Antibody Fv variants against an Anoxybacillus DUF1659 protein

Target, a DUF1659 domain-containing protein from Anoxybacillus: MIQRSQLRLTFEVGVTETGKPMYKNKTYVIKPNATESSLVSVAQALASLQSAPLVHVYRTDVHVLGE

Starting Fv: VH: QVQLQESGPGLVKPSQTLSLTCSFSGFSLSTGATRVGWIRQPSGKGLEWLAHISASGAIYYNPSLKSRLTISKDTSKNQVSLKITSVTAADTAVYFCARGGNKGYAFSSWGQGTLVTVSS VL: DIQMTQSTSSLSASVGDRVTITCRASQSIFFLLNWYQQKPGKAVKLLIYWGSSLESGVPSRFSGSGSGTDYTLTISSLQQEDFATYFCQQSGGAIYTFGQGTKLEIK

Co-folded model of the target and the binder:
């Protein structure tokens, strides 16, 4: 049983003082039964509204084991 | 209209440094999600990404080649440069530069490519 | 490193055929996959980005599908100008990996 689900988007937002890429995560609580097609649509829509490039997309599900 | 054009030496001797310049127009590499990258293709083979540099100045290198690569930009000239040190015959390829944005980091516009041959 | 595999290096087809080209990632890339067309003497052309989004100016006979590790490019009715080499590319983590390419040839 999935207890908790999250969608995480990672954007490249700049460079550090040493010249390395700087990232920001945006995390959203989602329904456990959210479809991949719905998550793709949401991620694409949010990315299209940002000037920062989308670098990663993750879905995280926390499962209750047993029973 | 977005345009990119590669320029390079044509012929480079082994152990020397290969220098490439991408000159572009129709966009700026000073703000936003834009990036310019380098991709190469040996004759009859696939595409290999080398490096890219973003408008923010973030630099990314292909990990297998990182020790030999240097990418830089000159935003006032609309140019991106790539240097590859200690070249061998394996570096013989057509070299492309290309513009990318936030569309899945896709390279939406490419130059025509420039052939670089590494030969004695 | 994420490896991209196009298991078919060459494919023969006729004008009017429906053609499917496949690409597999060594691990999930969600939807961060792009498709390109390369013809000799011409600039490489972006066809599909984000797995299934059609680039502006690309004919609607081209479509992309898939998620996770398995992706396909489909040409619904092959035209003479579609004979080319097709590459998939992933861009997760801002490191780009291309498949080996699939050359589409006249049967």
């Amino acid at each position: 049983m999935i207890q908790r689900s999250q969608l995480r988007l990672t954007f490249e937002v700049g460079v550090t003082e040493t010249g390395k890429p700087m990232y920001k995560n945006k995390t959203y609580v989602i329904k456990p039964n959210a479809t991949e097609s719905s998550l793709v649509s949401v991620a694409q829509a949010l990315a299209s509204l940002q000037s920062a490039p989308l670098v990663h997309v993750y879905r995280t599900d926390v499962h209750v084991l047993g029973e | 209209q977005v345009q990119l054009q590669e320029s390079g030496p044509g012929l480079v001797k082994p152990s020397q440094t290969l220098s490439l310049t991408c000159s572009f127009s129709g966009f700026s590499l000073s703000t936003g999600a834009t990036r310019v990258g380098w991709i190469r293709q040996p004759s009859g083979k696939g595409l290999e990404w080398l490096a890219h540099i973003s408008a923010s100045g973030a630099i990314y290198y292909n990990p297998s080649l990182k020790s030999r690569l240097t990418i830089s930009k000159d935003t006032s000239k609309n140019q991106v440069s790539l240097k590859i040190t200690s070249v061998t015959a394996a570096d013989t390829a057509v070299y492309f530069c290309a513009r990318g944005g936030n569309k899945g980091y896709a390279f939406s516009s490419w130059g025509q490519g420039t052939l670089v041959t590494v030969s004695s | 490193d994420i490896q991209m595999t196009q298991s078919t290096s060459s494919l023969s087809a006729s004008v009017g055929d429906r053609v499917t080209i496949t690409c597999r990632a060594s691990q999930s890339i969600f939807f961060l996959l792009n498709w390109y067309q390369q013809k000799p003497g011409k600039a490489v052309k972006l066809l599909i980005y984000w797995g299934s989004s059609l680039e502006s100016g690309v004919p609607s006979r081209f479509s992309g599908s898939g998620s996770g590790t398995d992706y396909t490019l489909t040409i619904s009715s092959l035209q003479q100008e579609d004979f080319a080499t097709y590459f998939c590319q992933q861009s997760g983590g801002a490191i780009y990996t291309f498949g080996q390419g699939t050359k589409l040839e006249i049967k």

The site combined a helical face running from E36 to S48, a loop and strand from S51 to Y58, and a strand patch around E12, P21 and Y23. At the start, VL covered most of the helical face, VH covered the E12 patch, and both reached V55.

Binder residues are labelled VH or VL, and all others belong to the target. Numbering is sequential along each chain rather than by an antibody scheme. All complexes were modelled, so every contact and outcome is a prediction rather than a measurement.

1. VH G57→I was predicted to impair binding. The glycine in CDR-H2 had only grazed target V15, and the variant could not be placed reliably on the target. A branched side chain may have crowded or strained the loop. The starting Fv remained the baseline.

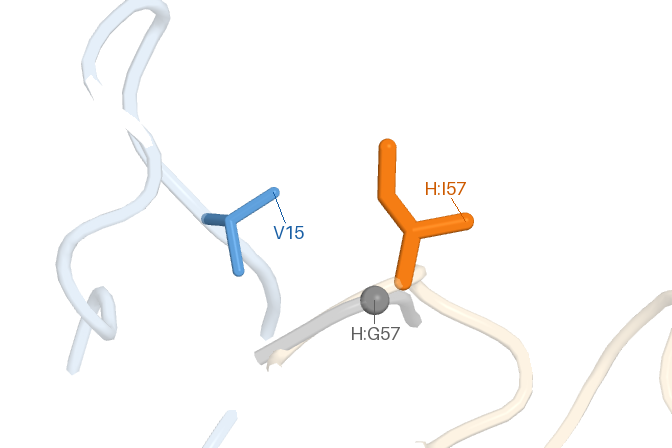
VH G57→I beside target V15, with the old side chain in gray, the new one in orange and target residues in blue. Here and below, any dashes link polar atoms that lie close in one sampled model; the text counts only contacts that most of the models share.

2. VH S56→P / VL W50→R was computed to be unfavorable. The serine had rested against G14 and the tryptophan against Q44 and A47, but no dependable binding mode emerged for the variant. Proline could have distorted CDR-H2, or arginine could have been a poor substitute for a broad ring on the helix.

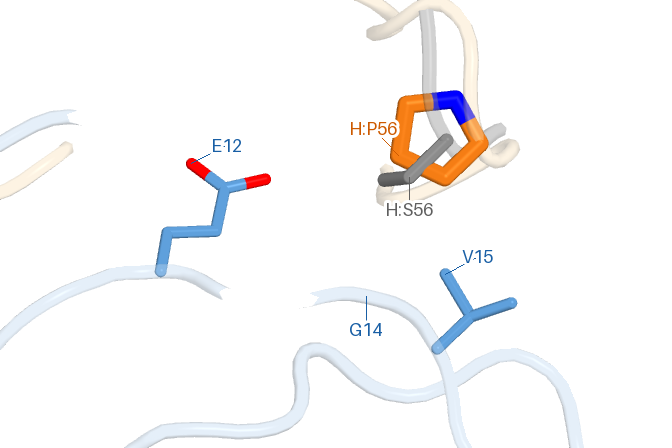
VH S56→P near target E12, G14 and V15.

3. VL F30→L was predicted to be neutral and was not kept. Phenylalanine had touched E36, L39, V40 and V57, whereas leucine reached only E36 and V57. A smaller hydrophobic side chain apparently sufficed in this background.

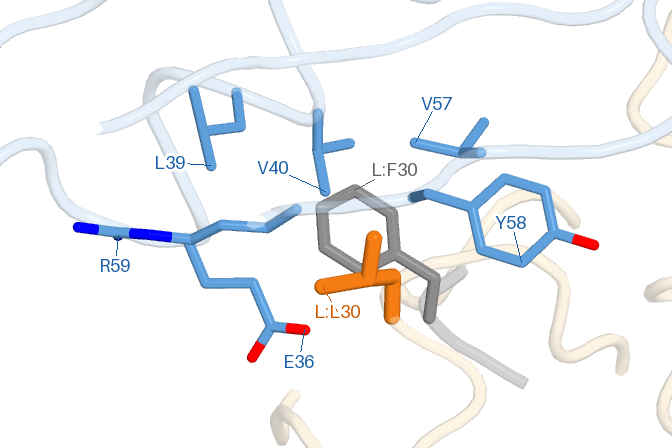
VL F30→L among target E36, L39, V40 and V57.

4. VH Y105→I was expected to leave affinity about the same, and the baseline stood. The CDR-H3 tyrosine had lain across P53, L54 and V55, while isoleucine retained only V55. This suggested that the ring's wider coverage contributed little.

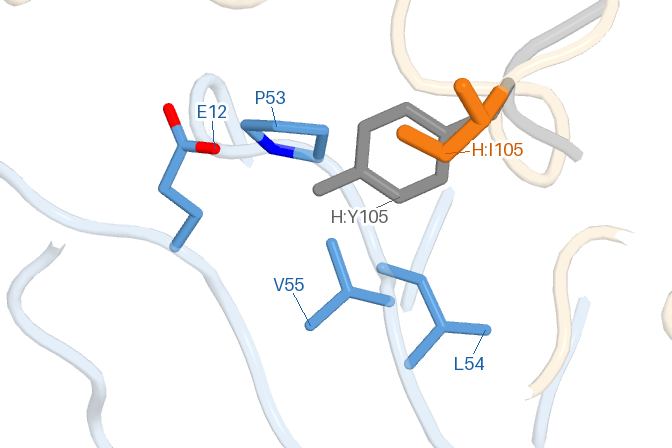
VH Y105→I beside target P53, L54 and V55.

5. With VL F31→Y, predicted binding was essentially unchanged, so phenylalanine stayed. Tyrosine kept V40 but exchanged A43 and V57 for E36. Meanwhile VL W50 picked up V57, which may have offset the loss.

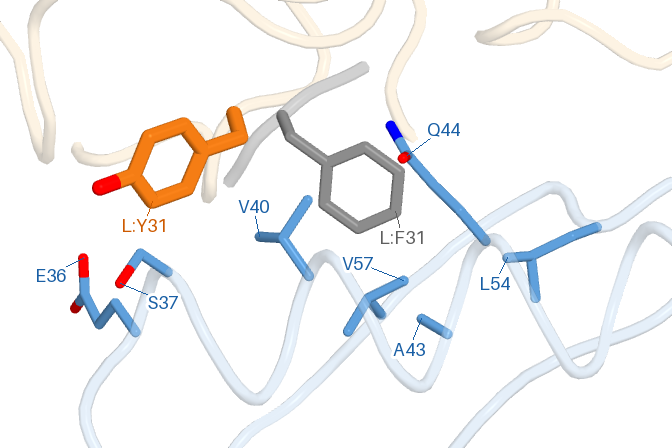
VL F31→Y with target E36, V40, A43 and V57.

6. VH A58→S was predicted to destabilize the complex severely and was dropped. Alanine had nestled against E12 and P21, and the serine variant gave no trustworthy structure. An added hydroxyl may have been costly to bury where a methyl group met the proline ring.

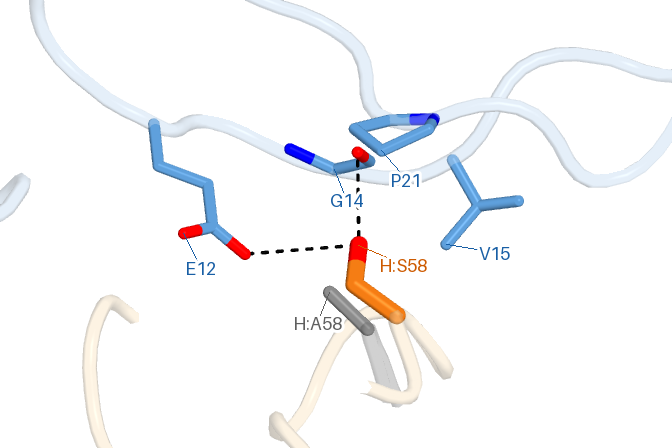
VH A58→S near target E12, G14, V15 and P21.

7. VH Y105→H was computed to be neutral, leaving the baseline as it was. Histidine stayed against L54 and V55 and formed a hydrogen bond to the L54 backbone, but no longer met P53. The new bond brought no evident net benefit.

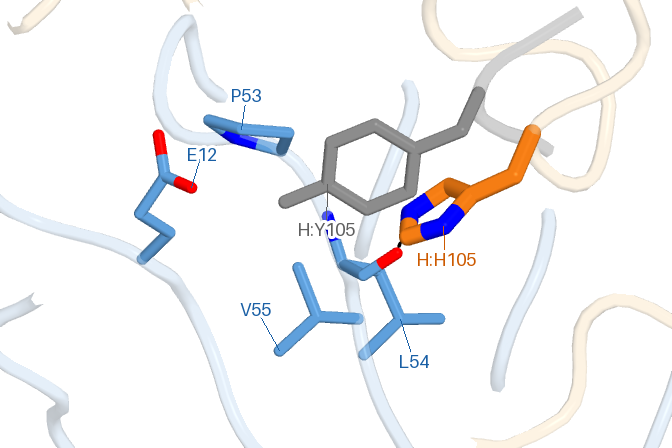
VH Y105→H alongside target P53, L54 and V55.

8. VH A58→K was expected to reduce affinity and was set aside. The modelled complex was too uncertain to show what replaced alanine's contacts with E12 and P21. Although E12 offered a possible charge partner, the lysine and serine results together suggested a preference for a small, nonpolar residue.

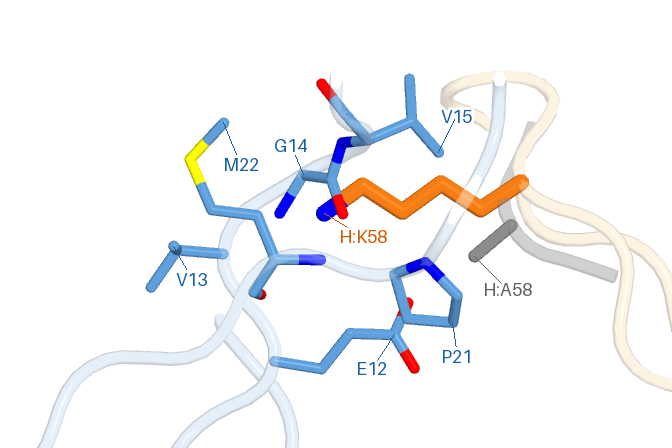
VH A58→K laid onto the baseline's pose, near target E12, G14 and P21.

9. VH Y105→W made no appreciable difference to predicted affinity and was not adopted. Tryptophan preserved the contacts with P53, L54 and V55 and added a hydrogen bond to the L54 backbone. Since isoleucine, histidine and tryptophan all matched tyrosine, this position looked permissive.

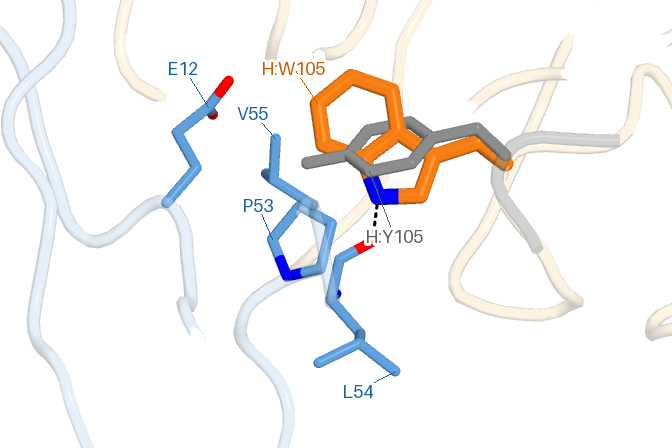
VH Y105→W next to target P53, L54 and V55.

10. The pair VL F31→V / VL S53→L was predicted to be neutral, and neither swap was retained. Valine touched E36 and V40, giving up A43 and V57, while leucine settled against Q44, which serine had only brushed. VL W50 again gained V57, and VL G93 lost its backbone hydrogen bond with V55. The swaps could have been individually harmless or could have cancelled out.

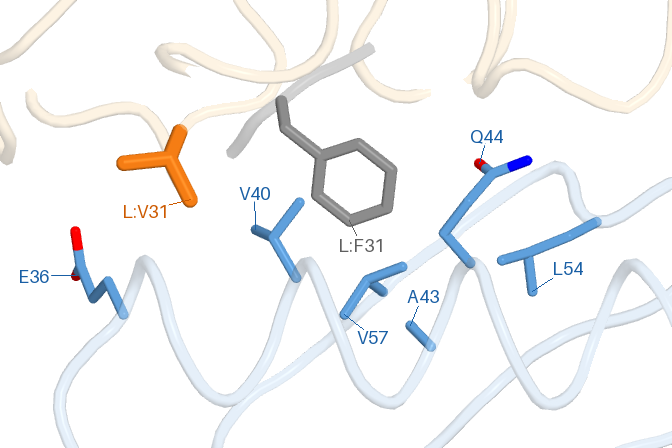
VL F31→V with target E36, V40, A43, Q44 and V57.

11. VH Y105→T / VL G92→W was predicted to improve binding, and both swaps entered the baseline. Threonine gave up tyrosine's packing and merely skimmed L54. In CDR-L3, where glycine had scarcely reached V55, tryptophan lay against H56 and Y58 and hydrogen-bonded to the V57 backbone. The VL G68 backbone also gained a hydrogen bond to E36, which VL F30 no longer touched. The new aromatic packing was a plausible cause, although neither swap was tried alone.

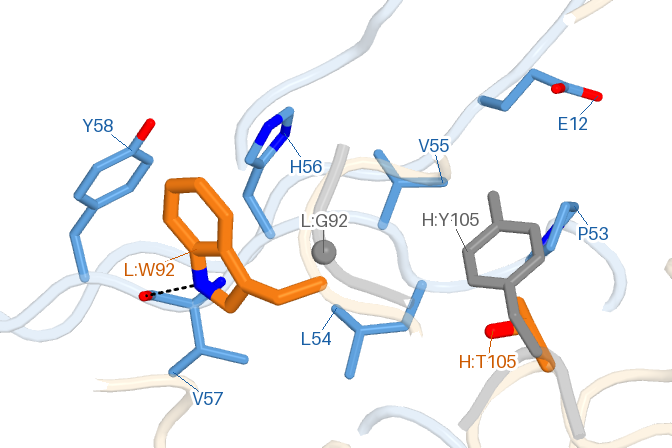
VH Y105→T / VL G92→W along the target stretch from P53 to Y58.

12. VL W92→F was predicted to be deleterious, so tryptophan stayed. Phenylalanine made only glancing contact with H56 and V57, losing both the Y58 packing and the hydrogen bond. Aromatic character alone seemed insufficient, and the larger indole probably fitted this strand better.

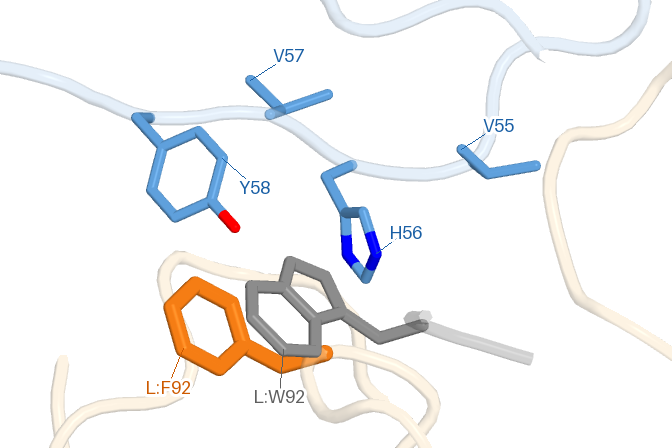
VL W92→F beside target H56, V57 and Y58.

13. For VL F30→Y, the computed effect was unfavorable, and the baseline held. Phenylalanine had sat against L39, V40 and V57, but tyrosine only grazed V57 and R59. At Q44, a hydrogen bond from VL S53 appeared as packing by VL F31 disappeared. Given the earlier tolerance of leucine, the hydroxyl probably suited this hydrophobic patch poorly.

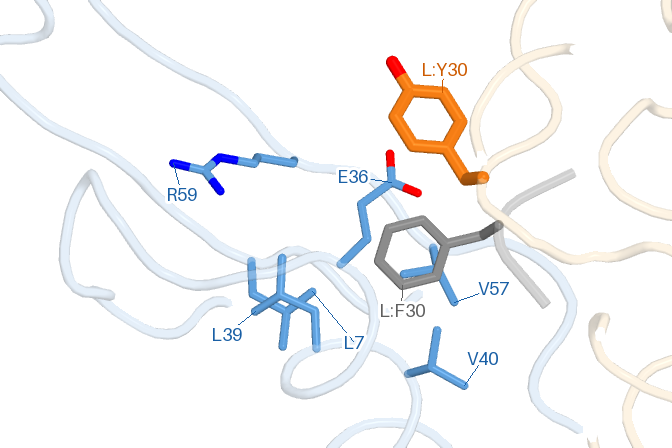
VL F30→Y among target L39, V40, V57 and R59.

14. VL A94→G was expected to enhance affinity and was carried forward. Local contacts did not explain this, since glycine lost most of alanine's packing against V55. Elsewhere, VH R35 gained a salt bridge with E12 and VL S67 a hydrogen bond to E36, while VH S56 lost a hydrogen bond to E12. A more flexible CDR-L3 may have let the Fv settle differently.

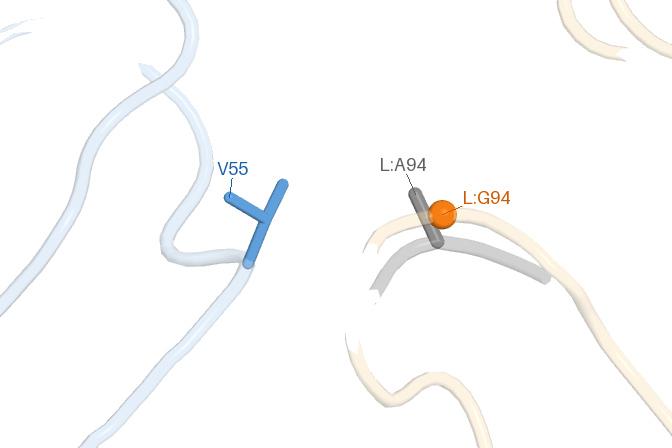
VL A94→G next to target V55.

15. VH S56→R was predicted to stabilize the complex and joined the baseline. Serine had leaned on G14, whereas arginine formed a salt bridge with E12. VH S54 lost its hydrogen bond to that glutamate, and VH I59 gained a backbone-to-backbone hydrogen bond with G19. A long, positive side chain likely complemented the acidic E12 better.

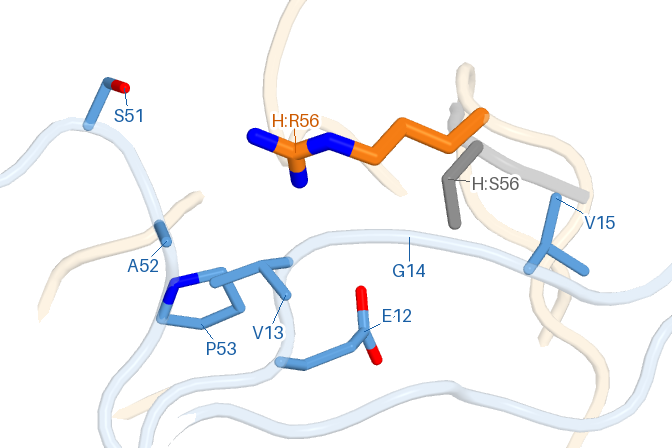
VH S56→R near target E12, V13 and G14.

16. VH Y60→W was computed to be strongly unfavorable and was rejected. Both rings contacted E12 and P21, but only tyrosine hydrogen-bonded to E12 and Y23. The bond between VH I59 and G19 also vanished, and new contacts from VH R56 to V13 and VH N102 to S51 did not compensate. The missing hydroxyl was a likely cause, perhaps along with the extra bulk.

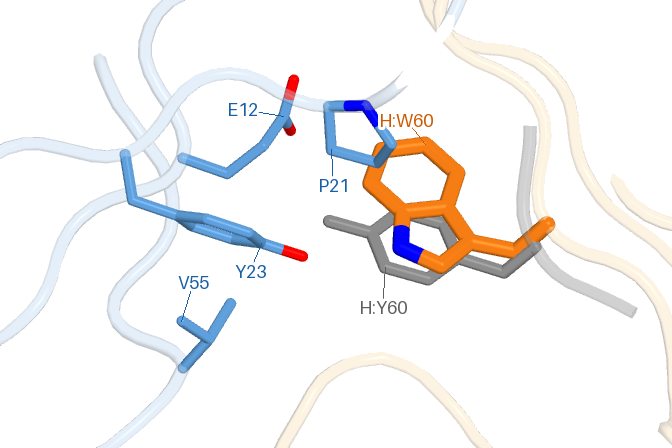
VH Y60→W with target E12, P21 and Y23.

17. VL F31→W / VL S91→F was expected to reduce affinity sharply, and neither swap was kept. In this baseline, VL F31 had spanned V40, A43, Q44, L54 and V57, but tryptophan reached only E36 and V40. The new VL F91 pressed against V55, which serine had hardly met. VH R35 lost its salt bridge with E12, and VL W50 its backbone hydrogen bond to Q44. Added bulk at either position, or both, may have shifted the Fv.

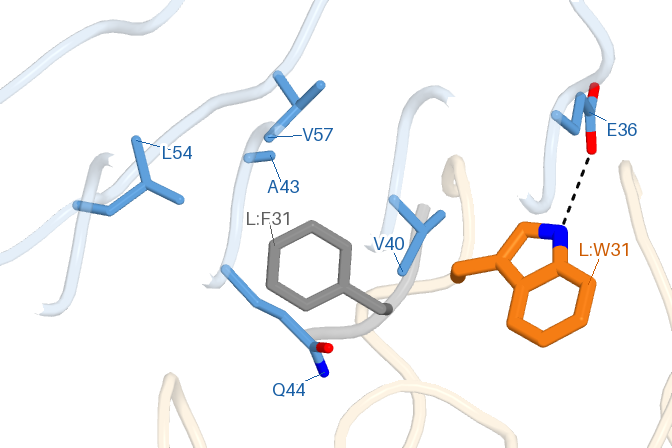
VL F31→W among target E36, V40, A43, Q44, L54 and V57.

The best design overall was variant 15: VH: QVQLQESGPGLVKPSQTLSLTCSFSGFSLSTGATRVGWIRQPSGKGLEWLAHISARGAIYYNPSLKSRLTISKDTSKNQVSLKITSVTAADTAVYFCARGGNKGTAFSSWGQGTLVTVSS VL: DIQMTQSTSSLSASVGDRVTITCRASQSIFFLLNWYQQKPGKAVKLLIYWGSSLESGVPSRFSGSGSGTDYTLTISSLQQEDFATYFCQQSWGGIYTFGQGTKLEIK

It carried VH S56→R / VH Y105→T / VL G92→W / VL A94→G. It was predicted to bind far better than the starting Fv, with moderate confidence in the modelled interface.

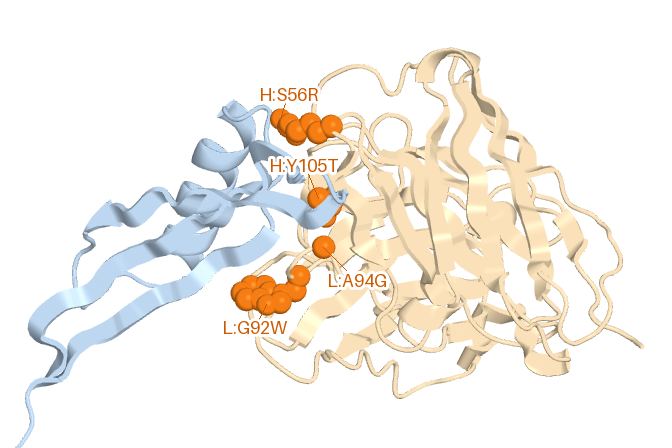
The whole final complex, with the target in pale blue, the binder in pale orange and side chains that differ from the start as orange spheres.

Around target E12, the predictions favored positive charge and well-placed hydrogen bonds: VH R35 and VH R56 formed salt bridges, and VH Y60 bonded to both E12 and Y23. The neighboring loop positions did best small, with glycine at VH 57 and alanine at VH 58. Isoleucine at VH 57, serine or lysine at VH 58, and tryptophan at VH 60 were the swaps to avoid.

Across the helix and adjacent strand, the predictions favored hydrophobic side chains of suitable size. VL F30 and VL F31 covered the patch around V40 and V57, VL W50 lay on Q44 and A47, and VL W92 met H56 and Y58. Glycines followed, with VL G93 bonding to the V55 backbone and VL G94 preferred over alanine. VH 105 accepted varied side chains, and VL 31 tolerated tyrosine. The models disfavored tyrosine at VL 30, phenylalanine at VL 92, and enlarging VL 31 and VL 91 together.